A nanobody series against a Bradyrhizobium DUF6894 protein

The target is a DUF6894 domain-containing protein from Bradyrhizobium.

Target sequence: MARYFFHVSDGTLVLDDVGVELPDVASAQTTAIQLTAEILKDGMSGPLWSELCWRVEVTDSPQVGGQRFFVVNFSITS

Starting nanobody, numbered sequentially along the chain: QLQLVESGGGLVQAGGSLRLSCTASGRTLAMGWFRQGPGKEREFVASIMRVPEQTYYADSVKGRFTISRDNAKNTLYLQMNSLKSEDTAVYYCAKAKDYRALNYREVPEAEAVWGKGTRVTVSS

Modelled complex:
């Protein structure tokens, strides 16, 4: 078990200062993919179609500068 | 924007229980309940984040209220137990407008889509 923090950015950072206890990194990877899917679904009628790069950065800290476990990057370009 | 429809309000005796429901169209990352009592400002009650799955409660309701979500029915619930007269209020369902409204604790008031409210009256 470890606490994973799911930070979201599209140029403006939304910090996860709460985190969630998960059994392993594979569980955190699944959660990050699910979060990415929810962001994509939620944004289909909004500004998702800008050329901004989006990311879900998963770290060990509720603050910037923590140790990164992994990042999910996604973007839509026209 | 999606519509939010609350139900389940009513008159209940102190110490009793009531379950509020809120049906939303579409998917949401964060939803929650707020309430406004007579002569008071609207206050946060509880919230749930869909992914990662997390719940938060105001101190005044912690241990008595339980927020939950039924994804198959696209419905948010608030189970209210051990009700007190201080819980008398109009209860509002709220959702985050989009991912930018995430703060992982509560749905920010300025970034929320609101239901019309359902009235809960707790009598002694």
């Amino acid at each position: 078990m470890a606490r994973y923090f799911f930070h979201v950015s599209d140029g403006t950072l939304v910090l996860d200062d709460v985190g969630v206890e998960l059994p392993d990194v594979a569980s955190a990877q699944t959660t990050a993919i699910q979060l990415t899917a929810e962001i994509l679904k939620d944004g289909m009628s909004g500004p998702l179609w800008s050329e901004l790069c989006w990311r879900v950065e998963v770290t060990d800290s509720p603050q910037v500068g923590g140790q990164r476990f992994f990042v999910v990057n996604f973007s839509i370009t026209s | 924007q999606l519509q939010l429809v609350e139900s389940g309000g009513g008159l209940v005796q102190a110490g009793g229980s009531l379950r509020l429901s809120c049906t939303a169209s579409g998917r949401t990352l964060a939803m929650g309940w707020f309430r406004q009592g007579p002569g008071k400002e609207r206050e946060f009650v509880a919230s749930i984040m869909r992914v990662p799955e997390q719940t938060y409660y105001a101190d005044s309701v912690k241990g008595r209220f339980t927020i939950s979500r039924d994804n198959a029915k696209n419905t948010l619930y608030l189970q209210m137990n051990s009700l007190k007269s201080e819980d008398t209020a109009v209860y509002y369902c709220a959702k985050a407008k989009d991912y930018r409204a995430l703060n992982y604790r509560e749905v920010p008031e300025a970034e929320a889509v609101w239901g019309k409210g359902t009235r809960v009256t707790v009598s002694s």

Every structure and binding outcome here comes from computation rather than experiment.

The first round is Y104L, replacing a binder tyrosine that rests against the target's Asp16. Predicted affinity is essentially unaltered, and the starting design remains the current lead. The leucine finds no lasting contact, which suggests that the ring contributes little in this setting.

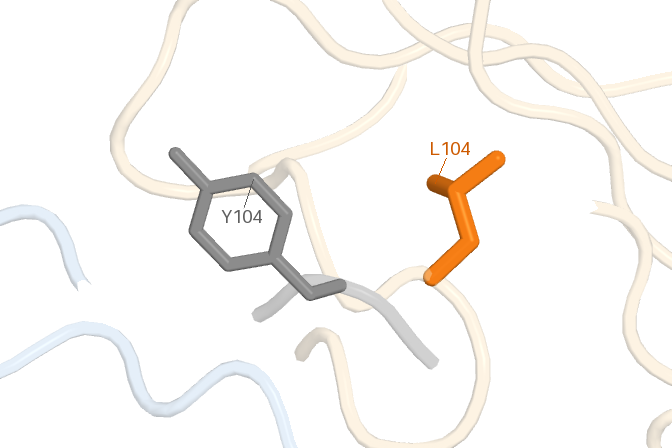
Y104L, with the old binder overlaid on the new pose; old side chains are gray, new ones orange and target residues blue, though none is near enough to draw here. These views use one predicted model apiece and draw its polar contacts as dashes; the text goes by what most predictions agree on, which may be fewer bonds.

Next is K97H, at a lysine that only grazes the target's Asp42. The variant's computed affinity roughly matches the current lead's, so the lysine stays. Histidine makes no persistent contact, and such a marginal interaction was probably worth little.

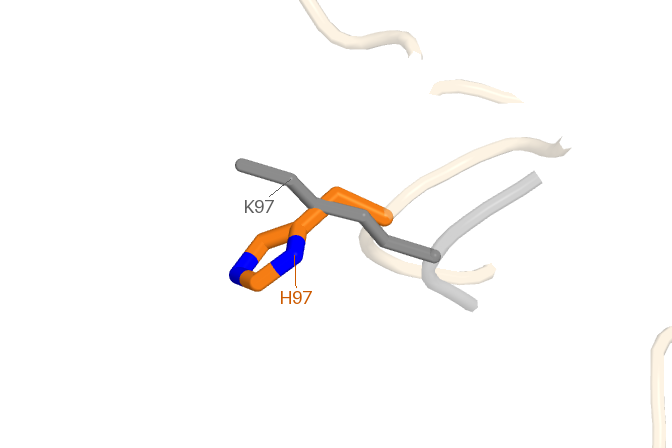
K97H, with no target residue close enough to draw.

R50W replaces an arginine that lies against the target's helical Glu38 and forms a salt bridge with it. This variant is predicted to bind about the same and is not kept. Tryptophan merely brushes Glu38, so the ion pair seems dispensable, perhaps because the cost of desolvating the charges offsets their attraction.

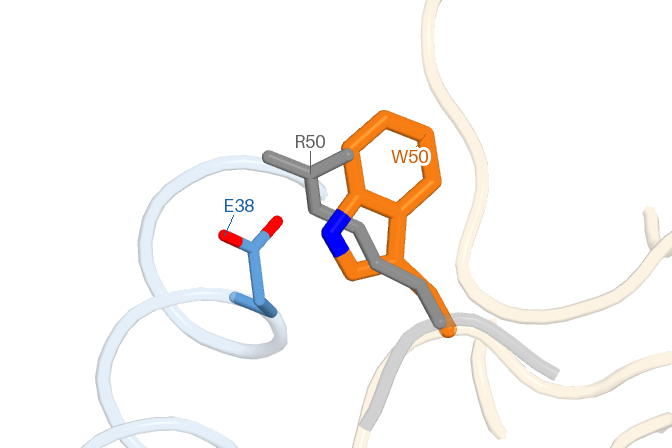
R50W beside target Glu38.

Y99V removes a ring that contacts the target's Val8, Asp10 and Ile39 and hydrogen-bonds to Asp10. It has little effect on modelled binding, and the tyrosine stays. Valine settles against target Ile39, Asp42 and Trp54, while binder Arg100 also reaches that tryptophan. One set of contacts appears to compensate for the other.

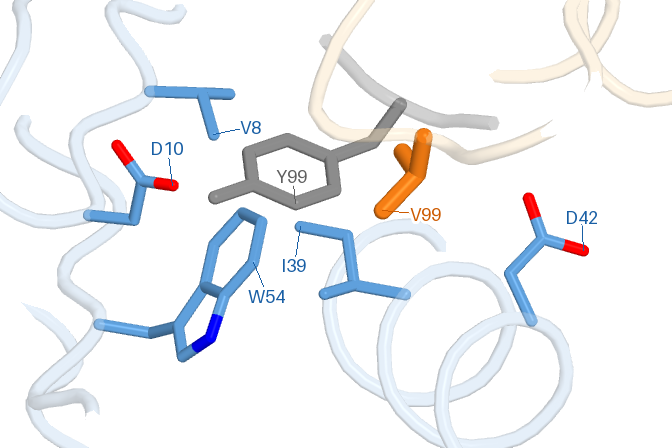
Y99V among target Val8, Asp10, Ile39, Asp42 and Trp54.

In Q54Y, the outgoing glutamine touches the target's Val18 and hydrogen-bonds to the backbone of Gly19. Predicted affinity improves, making this the current lead. Tyrosine keeps both interactions, adds a hydrogen bond to target Asp16, and spreads over Asp16, Gly19 and Val20. Binder Tyr104 gains target Val14, although binder Pro52 and Tyr56 let go of Val20 and Val18, respectively. A broad ring with a polar tip plausibly suits this mix of valines, backbone and carboxylate.

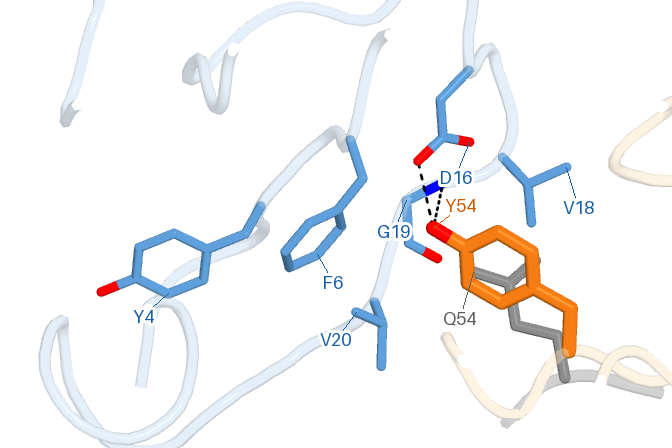
Q54Y with target Tyr4, Phe6, Asp16, Val18, Gly19 and Val20.

P52S changes a proline seated against the target's Phe6 and Thr31. Computed affinity falls far below that of the current lead. The complex cannot be modelled reliably, so there are no new contacts to interpret. Serine may sacrifice both a nonpolar surface and the backbone restraint that shapes this binder loop.

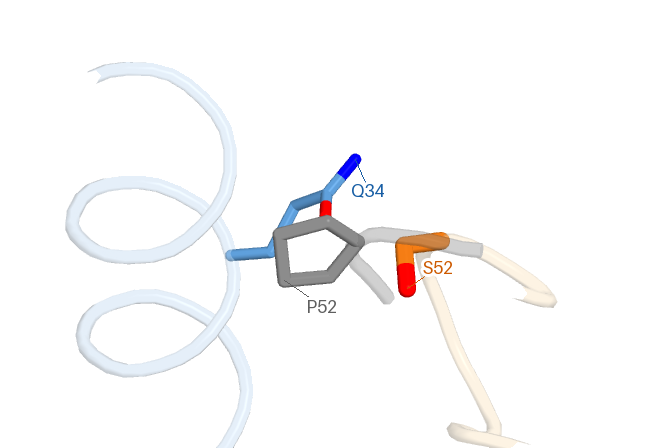
P52S near target Gln34, with the old binder overlaid on the new pose.

K97R returns to the lysine at the edge of target Asp42. The variant is expected to bind about as well as the current lead and is set aside. Arginine also just skims the aspartate, consistent with a peripheral position where the residues tried make little difference.

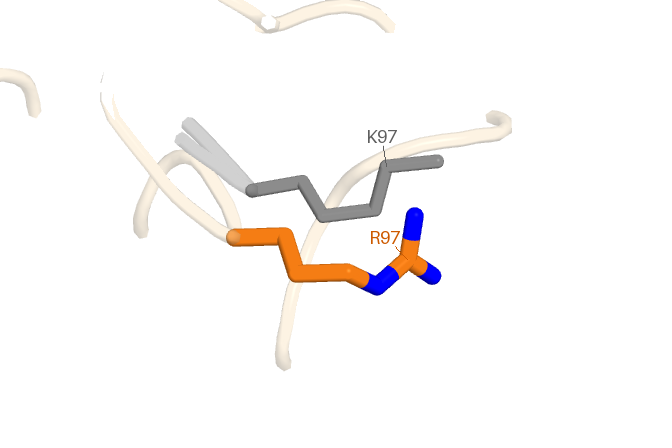
K97R, with no target residue within drawing range.

Y104M replaces a tyrosine that now lies along the target's Val14, Leu15 and Asp16 and hydrogen-bonds to the backbone of Phe6. It weakens predicted binding. Methionine holds no stable contact, binder Tyr54 loses its bond to target Gly19, and binder Arg105 leaves target Val18. Leucine was tolerated here before Q54Y, so the likely difference is that Tyr104 has since become more engaged.

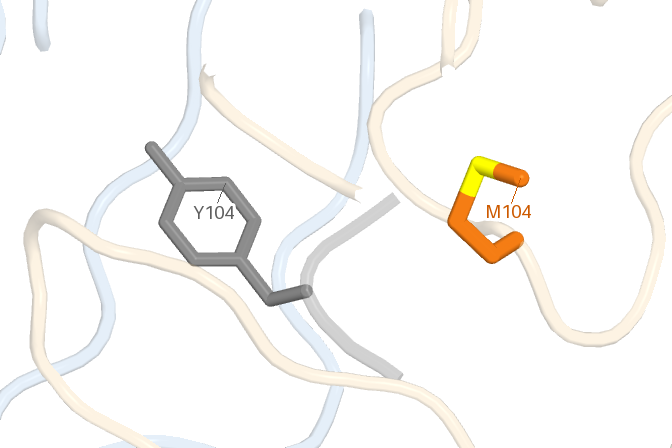
Y104M, with the old binder overlaid on the new pose and no target residue close enough to show.

A96P alters an alanine with no consistent target contact. Predicted affinity is improved, and the replacement joins Q54Y in the current lead. Proline meets Met44 in a target loop. That nonpolar contact may help, as may a stiffer binder backbone that has less freedom to lose on binding.

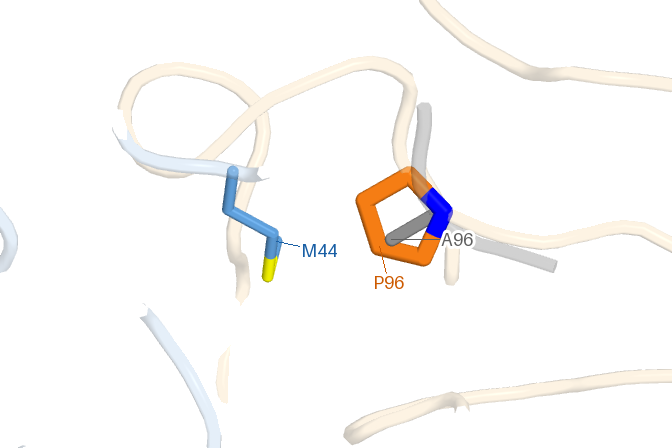
A96P beside target Met44.

R100A removes an arginine that is salt-bridged to the target's Asp10. Modelled affinity decreases relative to the current lead. Alanine scarcely reaches target Val14, and binder Tyr104 loses its hold on Phe6, Val14 and Asp16. New contacts from binder Tyr56 and Leu102 to target Val18 and Val8 do not make up for it. The arginine probably supports the surrounding loop as well as pairing charges.

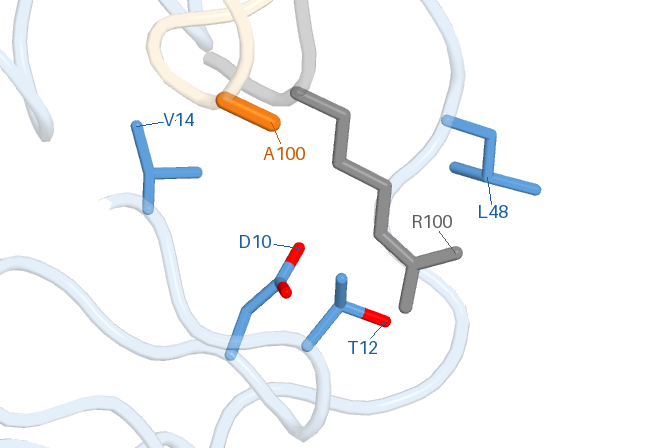
R100A with target Asp10, Thr12, Val14 and Leu48.

Y54R exchanges the tyrosine that covers target Asp16, Val18, Gly19 and Val20, with hydrogen bonds to Asp16 and the Gly19 backbone. This one is predicted to bind far worse. Arginine forms a salt bridge with Asp16 and still touches Val18 and Gly19, but gives up Val20 and the backbone bond. Among other shifts, binder Pro52 and Tyr104 both lose target Phe6. Complementary charge apparently cannot stand in for the ring's fit.

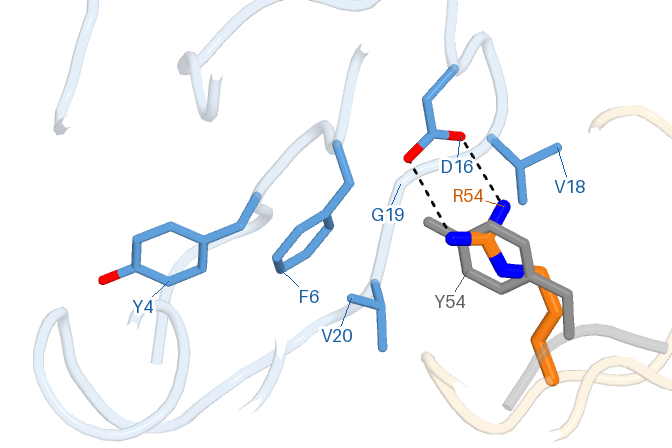
Y54R with target Tyr4, Phe6, Asp16, Val18, Gly19 and Val20.

Y104I again replaces the tyrosine that spans target Val14 to Asp16 and bonds to the Phe6 backbone. It sharply weakens computed binding. Isoleucine makes no lasting contact, binder Leu102 and Arg105 slip off target Val14 and Val18, and target Asp42 trades its salt bridge from binder Lys95 to Arg27. In this background, hydrophobicity alone seems a poor substitute for tyrosine's reach and hydrogen bonding.

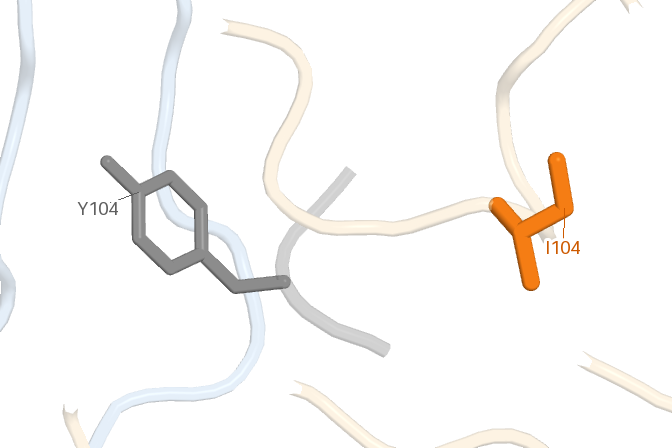
Y104I, with the old binder overlaid on the new pose and no target residue near enough to draw.

P96T replaces the proline resting on target Met44. Predicted affinity is compromised, so the proline stays. Threonine does not engage the target, and the neighbouring binder Lys95 loses its salt bridge to target Asp42. With alanine also ranking below proline, the ring may be holding this segment in a useful shape.

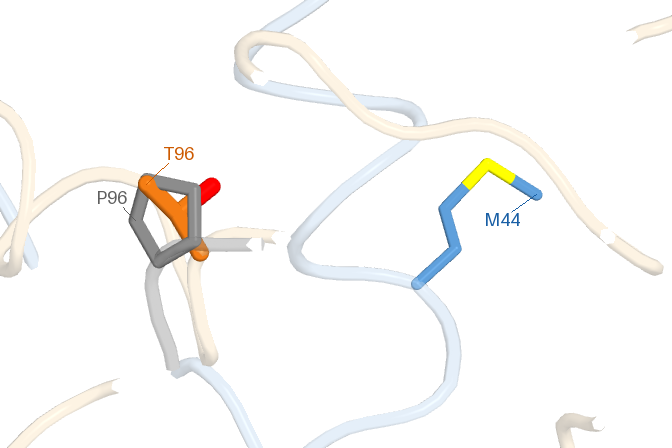
P96T near target Met44.

V51Q changes a valine nestled against Thr31, Gln34, Leu35 and Glu38 on the target helix. The variant's computed affinity drops far below the current lead's. No trustworthy pose emerges, so the reason is conjecture, but a longer, polar side chain may fit badly against the helix around Leu35.

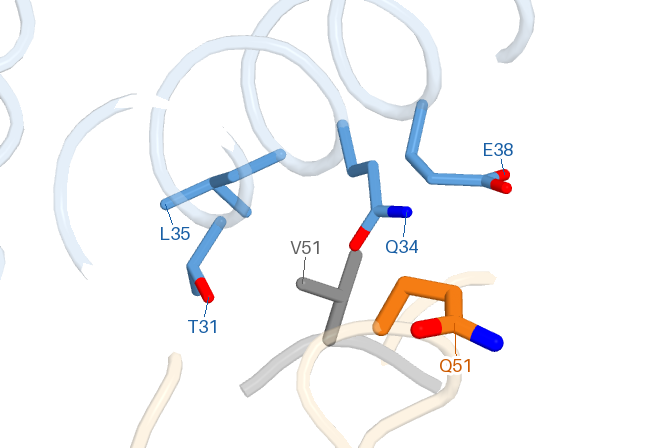
V51Q with target Thr31, Gln34, Leu35 and Glu38.

E111Y replaces a glutamate that has no sustained contact with the target. The variant is predicted to bind better and becomes the current lead, retaining Q54Y and A96P. The tyrosine also stays off the target. Elsewhere, binder Tyr56 gains target Val18, and binder Tyr99 gains Val8 and Val14 while losing its bond to Asp10. Binder Arg27 and Tyr54 lose packing against target Lys41 and Val20. These mixed shifts do not explain the gain, which may be an indirect effect of loop conformation or of removing a negative charge from a binder facing an acidic site.

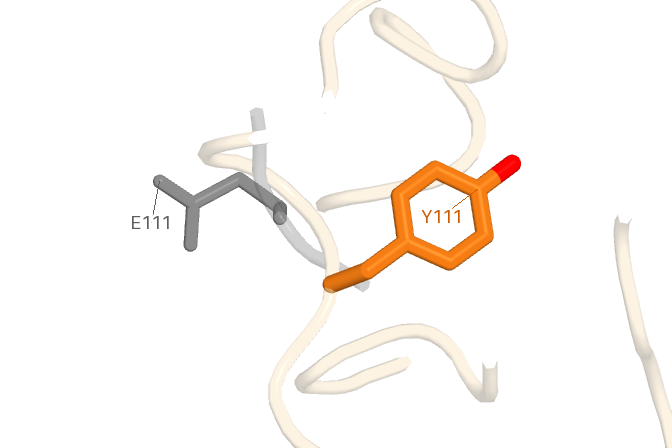
E111Y, with no target residue close enough to show.

V51Y revisits the valine, now against target Gln34 and Leu35. It greatly weakens predicted binding. Tyrosine touches both and adds Glu38, and binder Pro52 gains target Val20 and Thr31, but binder Leu29 and Tyr99 both lose Leu35. The bulky ring probably props the surfaces apart. Together with the glutamine result, this argues for a compact residue here.

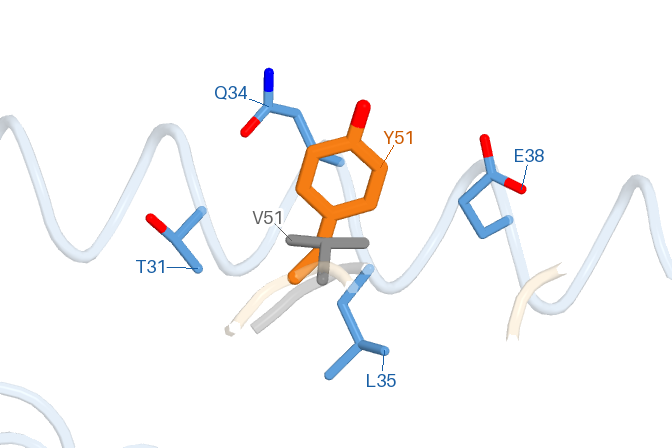
V51Y with target Thr31, Gln34, Leu35 and Glu38.

L29R replaces a leucine lying along target Leu35, Glu38, Ile39 and Asp42, its backbone hydrogen-bonded to Asp42. Expected affinity is severely compromised. Arginine keeps only Leu35 and Glu38 and forms no salt bridge despite the nearby acids. Binder Arg50, Pro96 and Tyr99 also lose packing contacts. The helix's nonpolar stripe seems to call for a nonpolar partner.

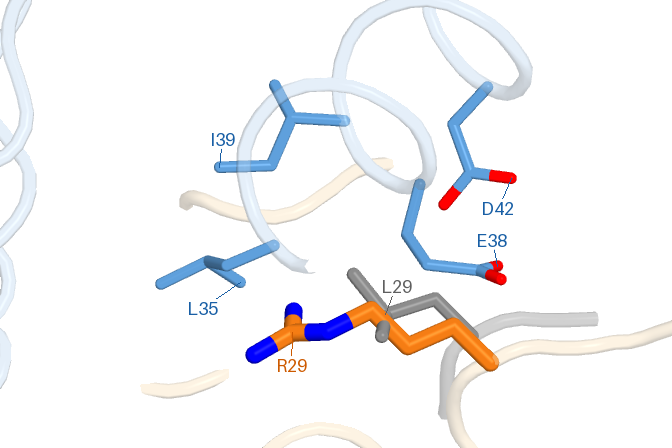
L29R with target Leu35, Glu38, Ile39 and Asp42.

R27K changes an arginine that leans on target Glu38 and forms a salt bridge with it, close to the like-charged target Lys41. It has no appreciable effect on predicted binding and is not kept. Lysine only grazes target Asp42, so lost attraction and relieved repulsion may cancel. Binder Pro96 also loses target Met44 at no evident cost, hinting that proline's value lies more in backbone shape.

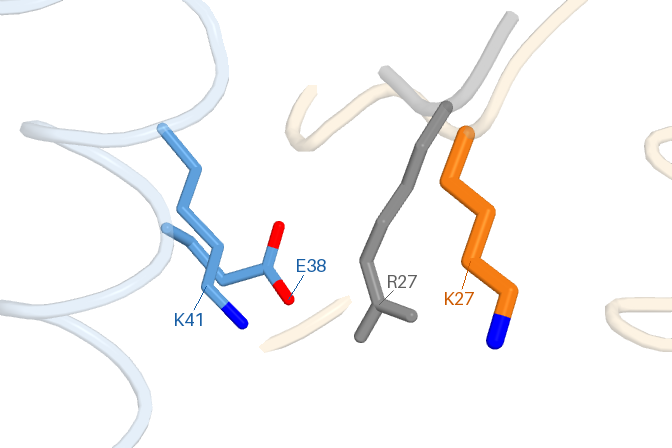
R27K near target Glu38 and Lys41.

The best design of the series is Q54Y/A96P/E111Y, which has a confidently modelled interface and is predicted to bind far better than the start.

Final sequence: QLQLVESGGGLVQAGGSLRLSCTASGRTLAMGWFRQGPGKEREFVASIMRVPEYTYYADSVKGRFTISRDNAKNTLYLQMNSLKSEDTAVYYCAKPKDYRALNYREVPEAYAVWGKGTRVTVSS

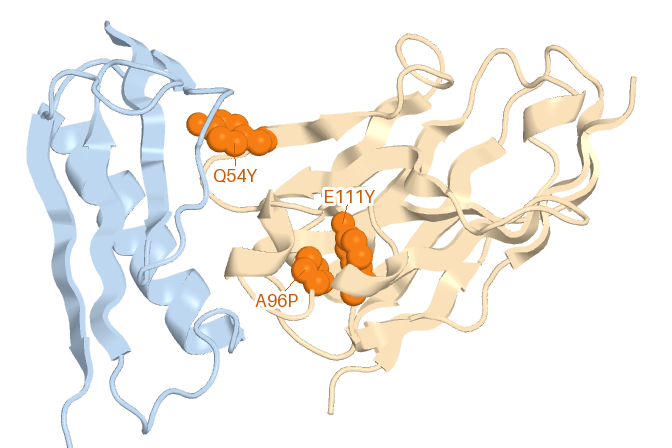
The final complex, with the target pale blue, the binder pale orange and the side chains that differ from the start as orange spheres.

The predictions favor a binder that meets the target helix around Leu35 and Ile39 with modest nonpolar side chains, leucine at 29 and valine at 51, and places Pro52 against target Phe6. Along the target's Val14 to Val20 stretch they favor tyrosine at binder position 54 and, once that is present, at 104, where a ring offers both packing and hydrogen bonding. They also favor binder Arg100 opposite target Asp10, proline at binder position 96 near target Met44, and tyrosine over glutamate at 111, apparently for indirect reasons.

Binder positions 27, 50, 97 and 99 tolerate the replacements tried, without predicted gain. The changes to avoid are larger residues at 51, small polar residues in place of the prolines at 52 and 96, aliphatic substitutes for an engaged Tyr104, trimming Arg100 to alanine, and arginine at 29 or 54, however inviting the target's nearby acids look.